# Minibinder mutations at the surface of a DUF5615 protein

The binder covers an arginine-rich strand, a neighboring hydrophobic patch and parts of the flanking helices on a DUF5615 domain-containing protein from Alphaproteobacteria. Its 63 residues meet this surface through helix 1, a long loop and helix 3. All structures and binding effects are computed rather than measured, and may be mistaken.

Target sequence: MTARLLVDQCVSRTLVEPIFSPLADVLFVWDAARNAVDEDVLALACAEDRILMTEDFDFGRLIFGDRLPAPPGLIHLVLEGMSRREREERLFAHAVGLLARAQDRFVVISKDAIRARRLR

Starting binder: QLPYPVTLEIWDAFMKTFMKEVPPGVTEEEANDPNYIHEFDDTVDELLERVTKEVLKRKKKQQ

Backbone model:
Amino acid sequence: MTARLLVDQCVSRTLVEPIFSPLADVLFVWDAARNAVDEDVLALACAEDRILMTEDFDFGRLIFGDRLPAPPGLIHLVLEGMSRREREERLFAHAVGLLARAQDRFVVISKDAIRARRLR
Amino acid sequence: QLPYPVTLEIWDAFMKTFMKEVPPGVTEEEANDPNYIHEFDDTVDELLERVTKEVLKRKKKQQ
Repeated sequence: MTARLLVDQCVSRTLVEPIFSPLADVLFVWDAARNAVDEDVLALACAEDRILMTEDFDFGRLIFGDRLPAPPGLIHLVLEGMSRREREERLFAHAVGLLARAQDRFVVISKDAIRARRLR
Repeated sequence: QLPYPVTLEIWDAFMKTFMKEVPPGVTEEEANDPNYIHEFDDTVDELLERVTKEVLKRKKKQQ
């Protein structure tokens, strides 16, 4: 089954599209809901049955603090401190693994770690 | 379901724990491998509950 992904506006399209679009059905917030607030992005992920990819810490708080409905999966990118080339290399190396593990999980990838924990 | 609000302090503490905690059964080499994907058996809510209790306990001791 091909993974279905929604990429939040804060995530660089030029970084993610070449890596993930060959592997998944990718929808970009830039195209579908330009400048949508976080609550609407989350609602779109749920309505579209798409794993949400974001760099924004607020989505975790919305889901787990404010108890908004969780999307089918949540991939959080921690890219601070990495050059553009480092970001490309790290995401390319792990794109398949991230997509394979994101269903029903909160997955965080940083320079130094990849961690996955169940949403429920 | 947490009995109290998830503040930015609690969420920050959650992320720090989430990013450094080592799951049971991994080798030291795996724990230090940036390419090893660590999958945990518990849920986000279970970790949040544990972290929240620790933060509140520390604040109570400081009073």

Mutations always refer to the binder. Each mutant is built on and compared with the running best, initially the starting design.

## Helix 1 and the hydrophobic patch

F18Y+K20R is predicted to enhance binding. Binder Y18 keeps the phenylalanine's place against target F106, V108, R115 and R117, and gains hydrogen bonds to the target backbone. Position 20 only grazes target R115 with either side chain, so the new hydroxyl is the likelier cause, although it is not isolated. Both mutations are carried forward.

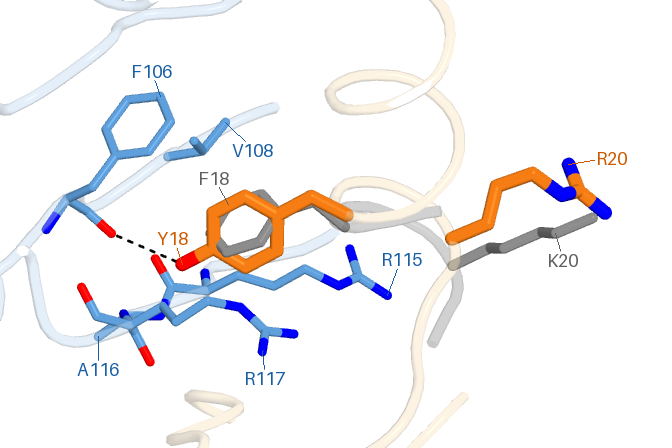
F18Y+K20R beside target F106, V108 and R115–R117, with old side chains gray, new ones orange and target residues blue. These views use one predicted model apiece and draw its polar contacts as dashes; a bond that most other predictions lack is treated as absent in the text.

After V6F+W11H+E39P, modelled binding moves sharply downward. Binder W11 spans target F57, G60, R61, F64 and F106, whereas the smaller, more polar histidine touches only F57. Binder F6 loses the valine's contact with target G65, and P39 gives up the salt bridge to target R101. Any of these losses could contribute.

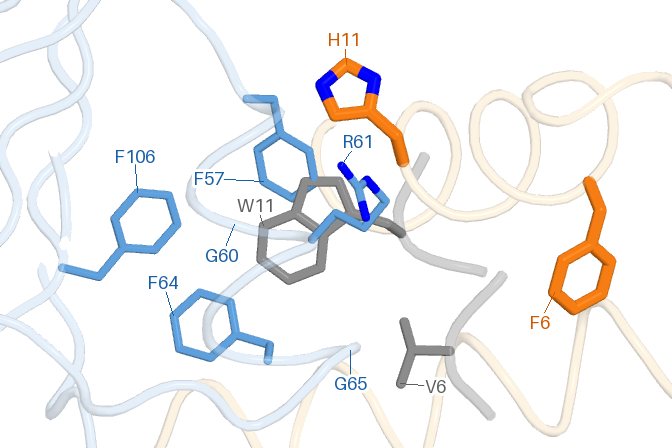
W11H and V6F near target F57, G60, R61, F64, G65 and F106.

## The loop and the start of helix 3

H38F+V44T leaves a weaker binder in the prediction. Binder F38 keeps its backbone bonds and adds contact with target A113. Binder T44 trades target F106 for L119 and gains a hydrogen bond to the backbone of target R118. Binder W11 also slips off target F57 and F106, but the contacts do not clearly explain the decline.

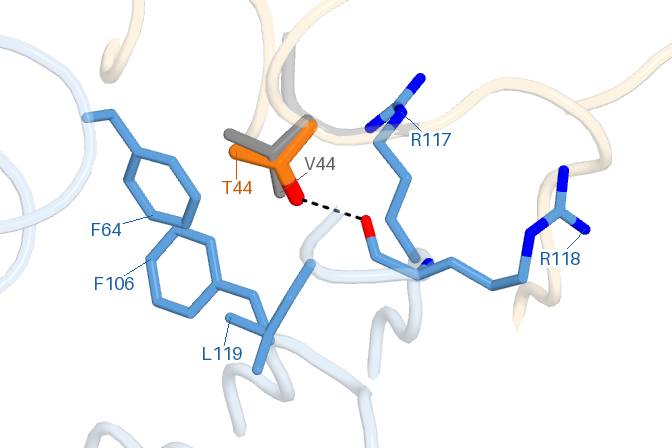
V44T among target F64, F106 and R117–L119.

P34W+H38I+D45F is predicted to reduce binding greatly, and the model cannot place the mutant reliably. In the running best, binder P34 lies against target D112, H38 pairs with the target strand, and D45 forms a salt bridge with target R67. Crowding or the lost charge could be responsible, but there are no dependable new contacts to judge by.

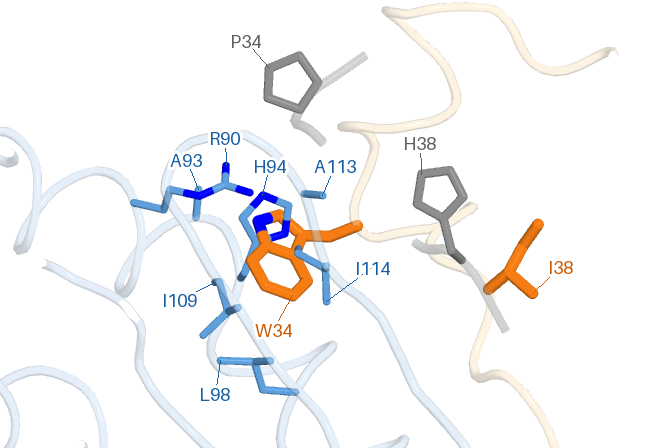
P34W and H38I laid onto the earlier pose, near target R90, H94, A113 and I114.

## Around target F64 and the strand

With T7I+W11F+V44T, computed binding moves upward. Binder I7 reaches target G65, where threonine has no steady contact. Binder F11 retains target G60, R61 and F64 but releases F57 and F106, and binder Y4 now hydrogen-bonds to target R61 and D66. Binder T44 keeps the valine's contacts, adds target R117 and L119, and bonds to the L119 backbone. Since V44T also occurs in a weaker mutant, its value may depend on the fit of helix 1. All three mutations enter the running best.

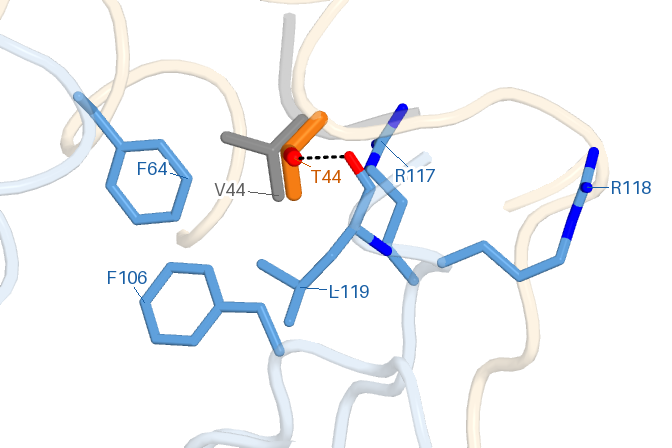
V44T beside target F64, F106, R117, R118 and L119.

H38F+K59R leaves a binder of about equal predicted strength. Position 38 pairs with target I114 and A116 through its backbone, which either ring allows, and the added contact with target A113 brings no evident gain. Binder position 59 stays clear of the target. Neither mutation is retained.

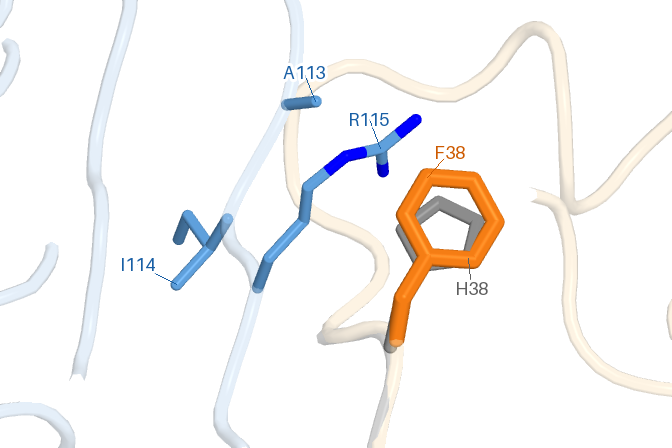
H38F against target A113, I114 and R115.

For F11W+F40H, the prediction is a large loss of binding. Binder W11 regains a hydrogen bond to the backbone of target F57, but binder Y4 loses its bonds to target R61 and D66. Binder H40 hydrogen-bonds to target R117 while giving up the phenylalanine's contact with R115. A phenyl ring may suit these long arginine side chains better, though the two mutations are not separated.

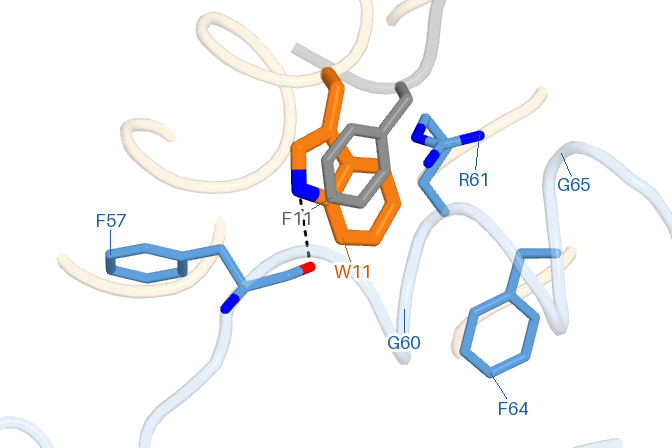
F11W near target F57, G60, R61, F64 and G65.

## The ends of helix 1 and the middle of the loop

Per the model, binding falls steeply after Y4W+E39K+F40R, and the pose shifts. Binder W4 rests on target R61 without the tyrosine's hydrogen bonds. Binder K39 and R40 make no lasting contact, forfeiting the salt bridge to target R101 and the backbone pairing with target A116. Repulsion from the arginine-rich surface is a plausible contributor.

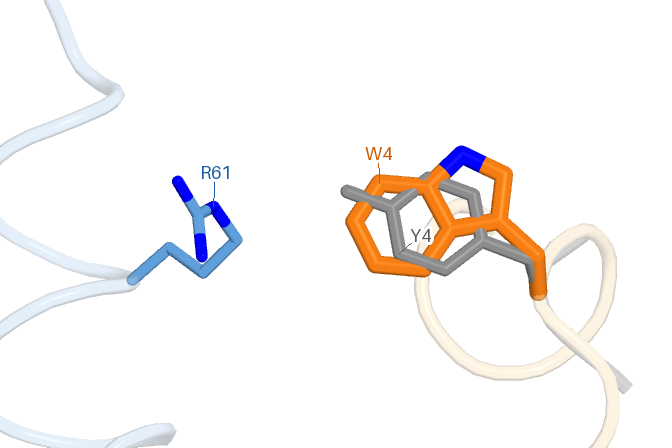
Y4W beside target R61, with the old binder laid onto the new pose.

Y36F+H38F+E49A yields a binder predicted to be about as good as the running best, which stays in place. Binder position 36 only brushes target I114, with or without its hydroxyl, and position 49 has no steady partner. Binder F38 again preserves the strand pairing and touches target A113.

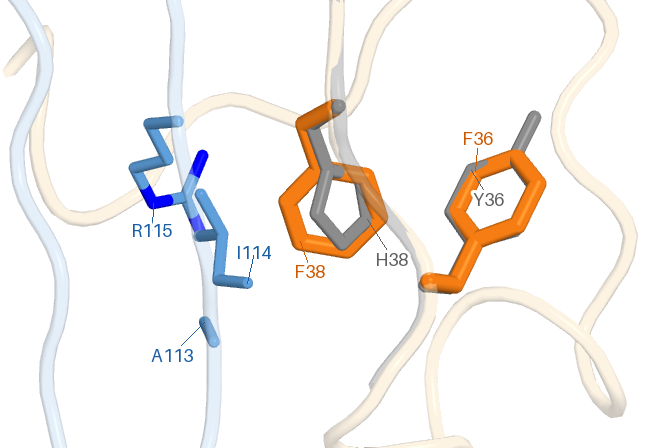
H38F and Y36F near target A113, I114 and R115.

H38F+K57A has essentially no predicted effect and is not kept. Binder position 57 is away from the interface as lysine or alanine, and F38 repeats its earlier contacts. These similar results suggest that histidine and phenylalanine are interchangeable at position 38 in this background.

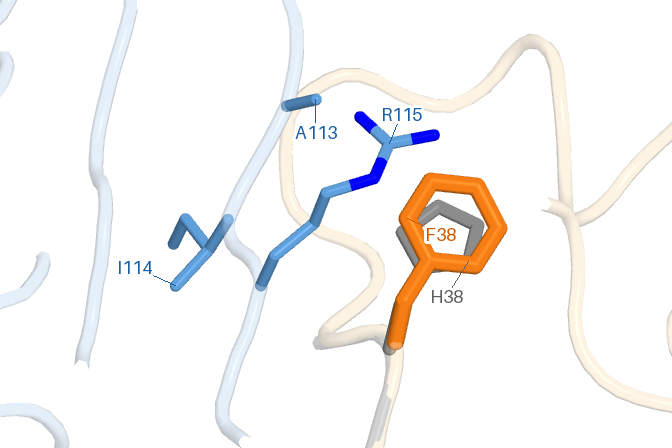
H38F alongside target A113–R115.

## The target strand and its arginines

After F11W+Y18F+T44V, modelled binding drops far below the running best. Binder F18 keeps its nonpolar contacts but loses its hydrogen bonds, and V44 loses the bond to target L119 and the contact with R117. Binder W11 bonds to the backbone of target F57, while binder Y4 and I7 leave target D66 and G65. The three reversions share the possible blame.

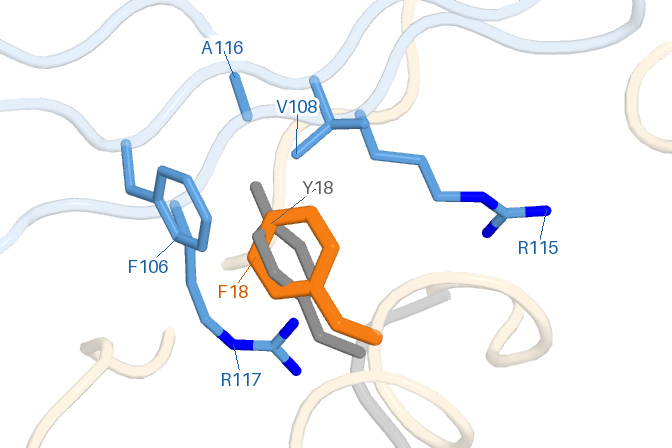
Y18F among target F106, V108 and R115–R117.

E21Q+D42S+L47V leaves a much weaker binder by prediction. Binder E21 and D42 both form salt bridges with target R117, and their neutral replacements offer only hydrogen bonds. Binder V47 still touches that arginine. Lost charge pairing is a likely cause, although binder Y4 also loses its bonds across the interface.

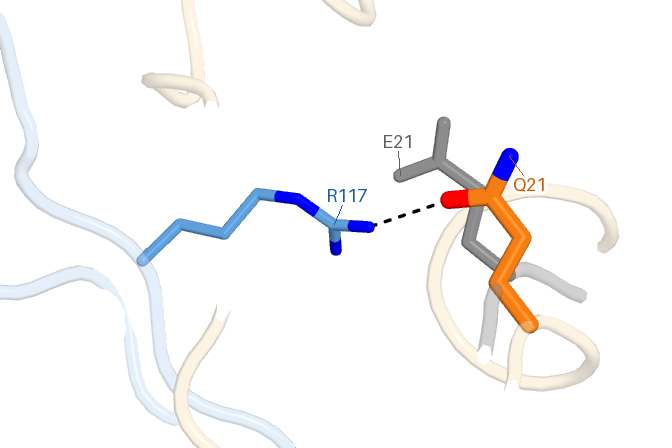
E21Q next to target R117.

E21R+Y36S+E39Q is predicted to reduce binding severely. Binder R21 puts a positive charge beside target R117, turning attraction into probable repulsion. Binder Q39 exchanges the salt bridge to target R101 for a hydrogen bond to R105, while position 36 remains marginal. Binder Y4 again disengages. The result is consistent with a surface that prefers acidic partners.

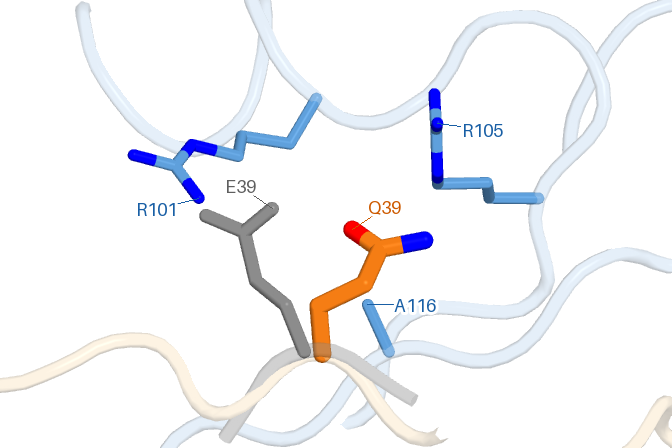
E39Q near target R101, R105 and A116.

With Y18F+T44V, computed binding moves strongly downward. Each mutation removes a hydroxyl. Both positions keep their nonpolar contacts, but binder F18 loses its hydrogen bonds to the target backbone and V44 loses the one to target L119. Binder Y4 also leaves target D66. The drop occurs with F11 intact, suggesting that at least one of these hydroxyls matters.

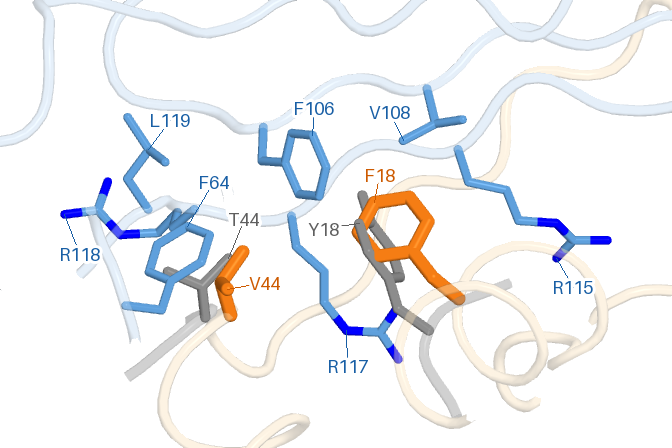
Y18F and T44V near target F64, F106, V108, R115 and R117–L119.

## Helix 3 and the flanks of helix 1

Y4Q+T44E+L47E gives a far weaker predicted binder, with no trustworthy placement on the target. In the running best, binder Y4 bonds to target R61 and D66, T44 nestles against target F64 and F106, and L47 lies along target R117. A glutamate at 44 would bring charge into a hydrophobic site, which may be costly despite the nearby arginines.

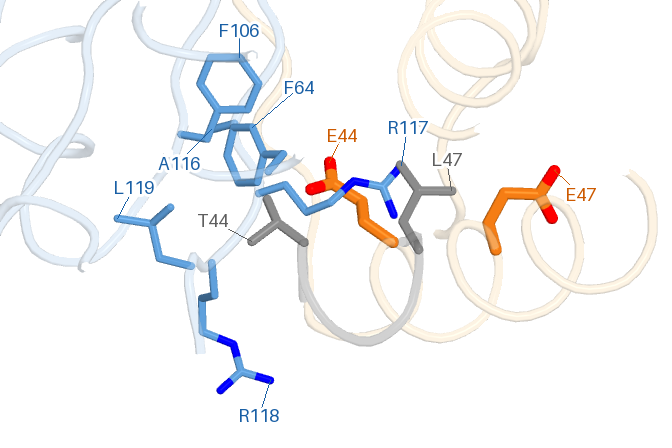
T44E and L47E laid onto the earlier pose, near target F64, F106 and A116–L119.

For Y4N+R20W, the model predicts a large reduction in binding. Binder W20 makes extensive new contact with target V78, V108, I109, S110 and A113, where arginine only skims R115. However, the shorter N4 has no steady partner, and binder I7, L8 and F14 lose target G65, R61 and F64, respectively. Contact gained at one end of helix 1 apparently fails to offset that lost at the other.

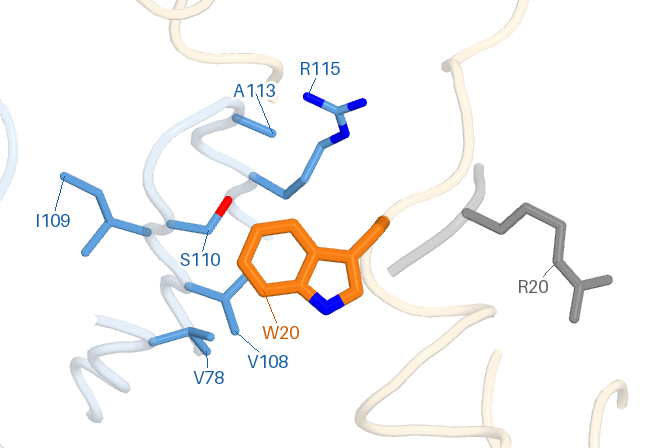
R20W among target V78, V108, I109, S110, A113 and R115.

## What the predictions favor at this surface

The best design overall carries T7I+W11F+F18Y+K20R+V44T. It is predicted to bind far better than the starting design, with a confidently modelled interface.

Final binder: QLPYPVILEIFDAFMKTYMREVPPGVTEEEANDPNYIHEFDDTTDELLERVTKEVLKRKKKQQ

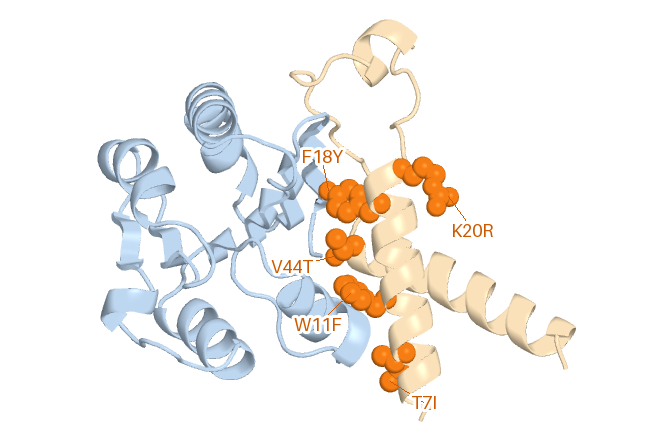
The final complex, with the target pale blue, the binder pale orange and side chains that differ from the start as orange spheres.

Because mutations occur in groups, individual preferences are inferences. The predictions favor nonpolar binder side chains at 7, 11, 14 and 15 over the target patch around F57, F64, G65 and F106, with phenylalanine at 11. They favor hydroxyl-bearing Y18 and T44, which combine nonpolar contact with bonds to the target backbone, and Y4, whose bonds to target R61 and D66 disappear in many weaker mutants.

In the binder loop, the predictions favor backbone pairing with the target strand at 38 and 40, with histidine or phenylalanine at 38 and phenylalanine at 40. Acidic residues suit binder positions 21 and 42 opposite target R117, 39 opposite R101, and 45 opposite R67. Binder positions 49, 57 and 59 appear tolerant.

The changes to avoid, on these predictions, are neutralizing or reversing those acids, adding positive charge at 40, placing charge at 44, removing the hydroxyls at 18 and 44 together, and gaining new contacts at the cost of helix 1's existing fit.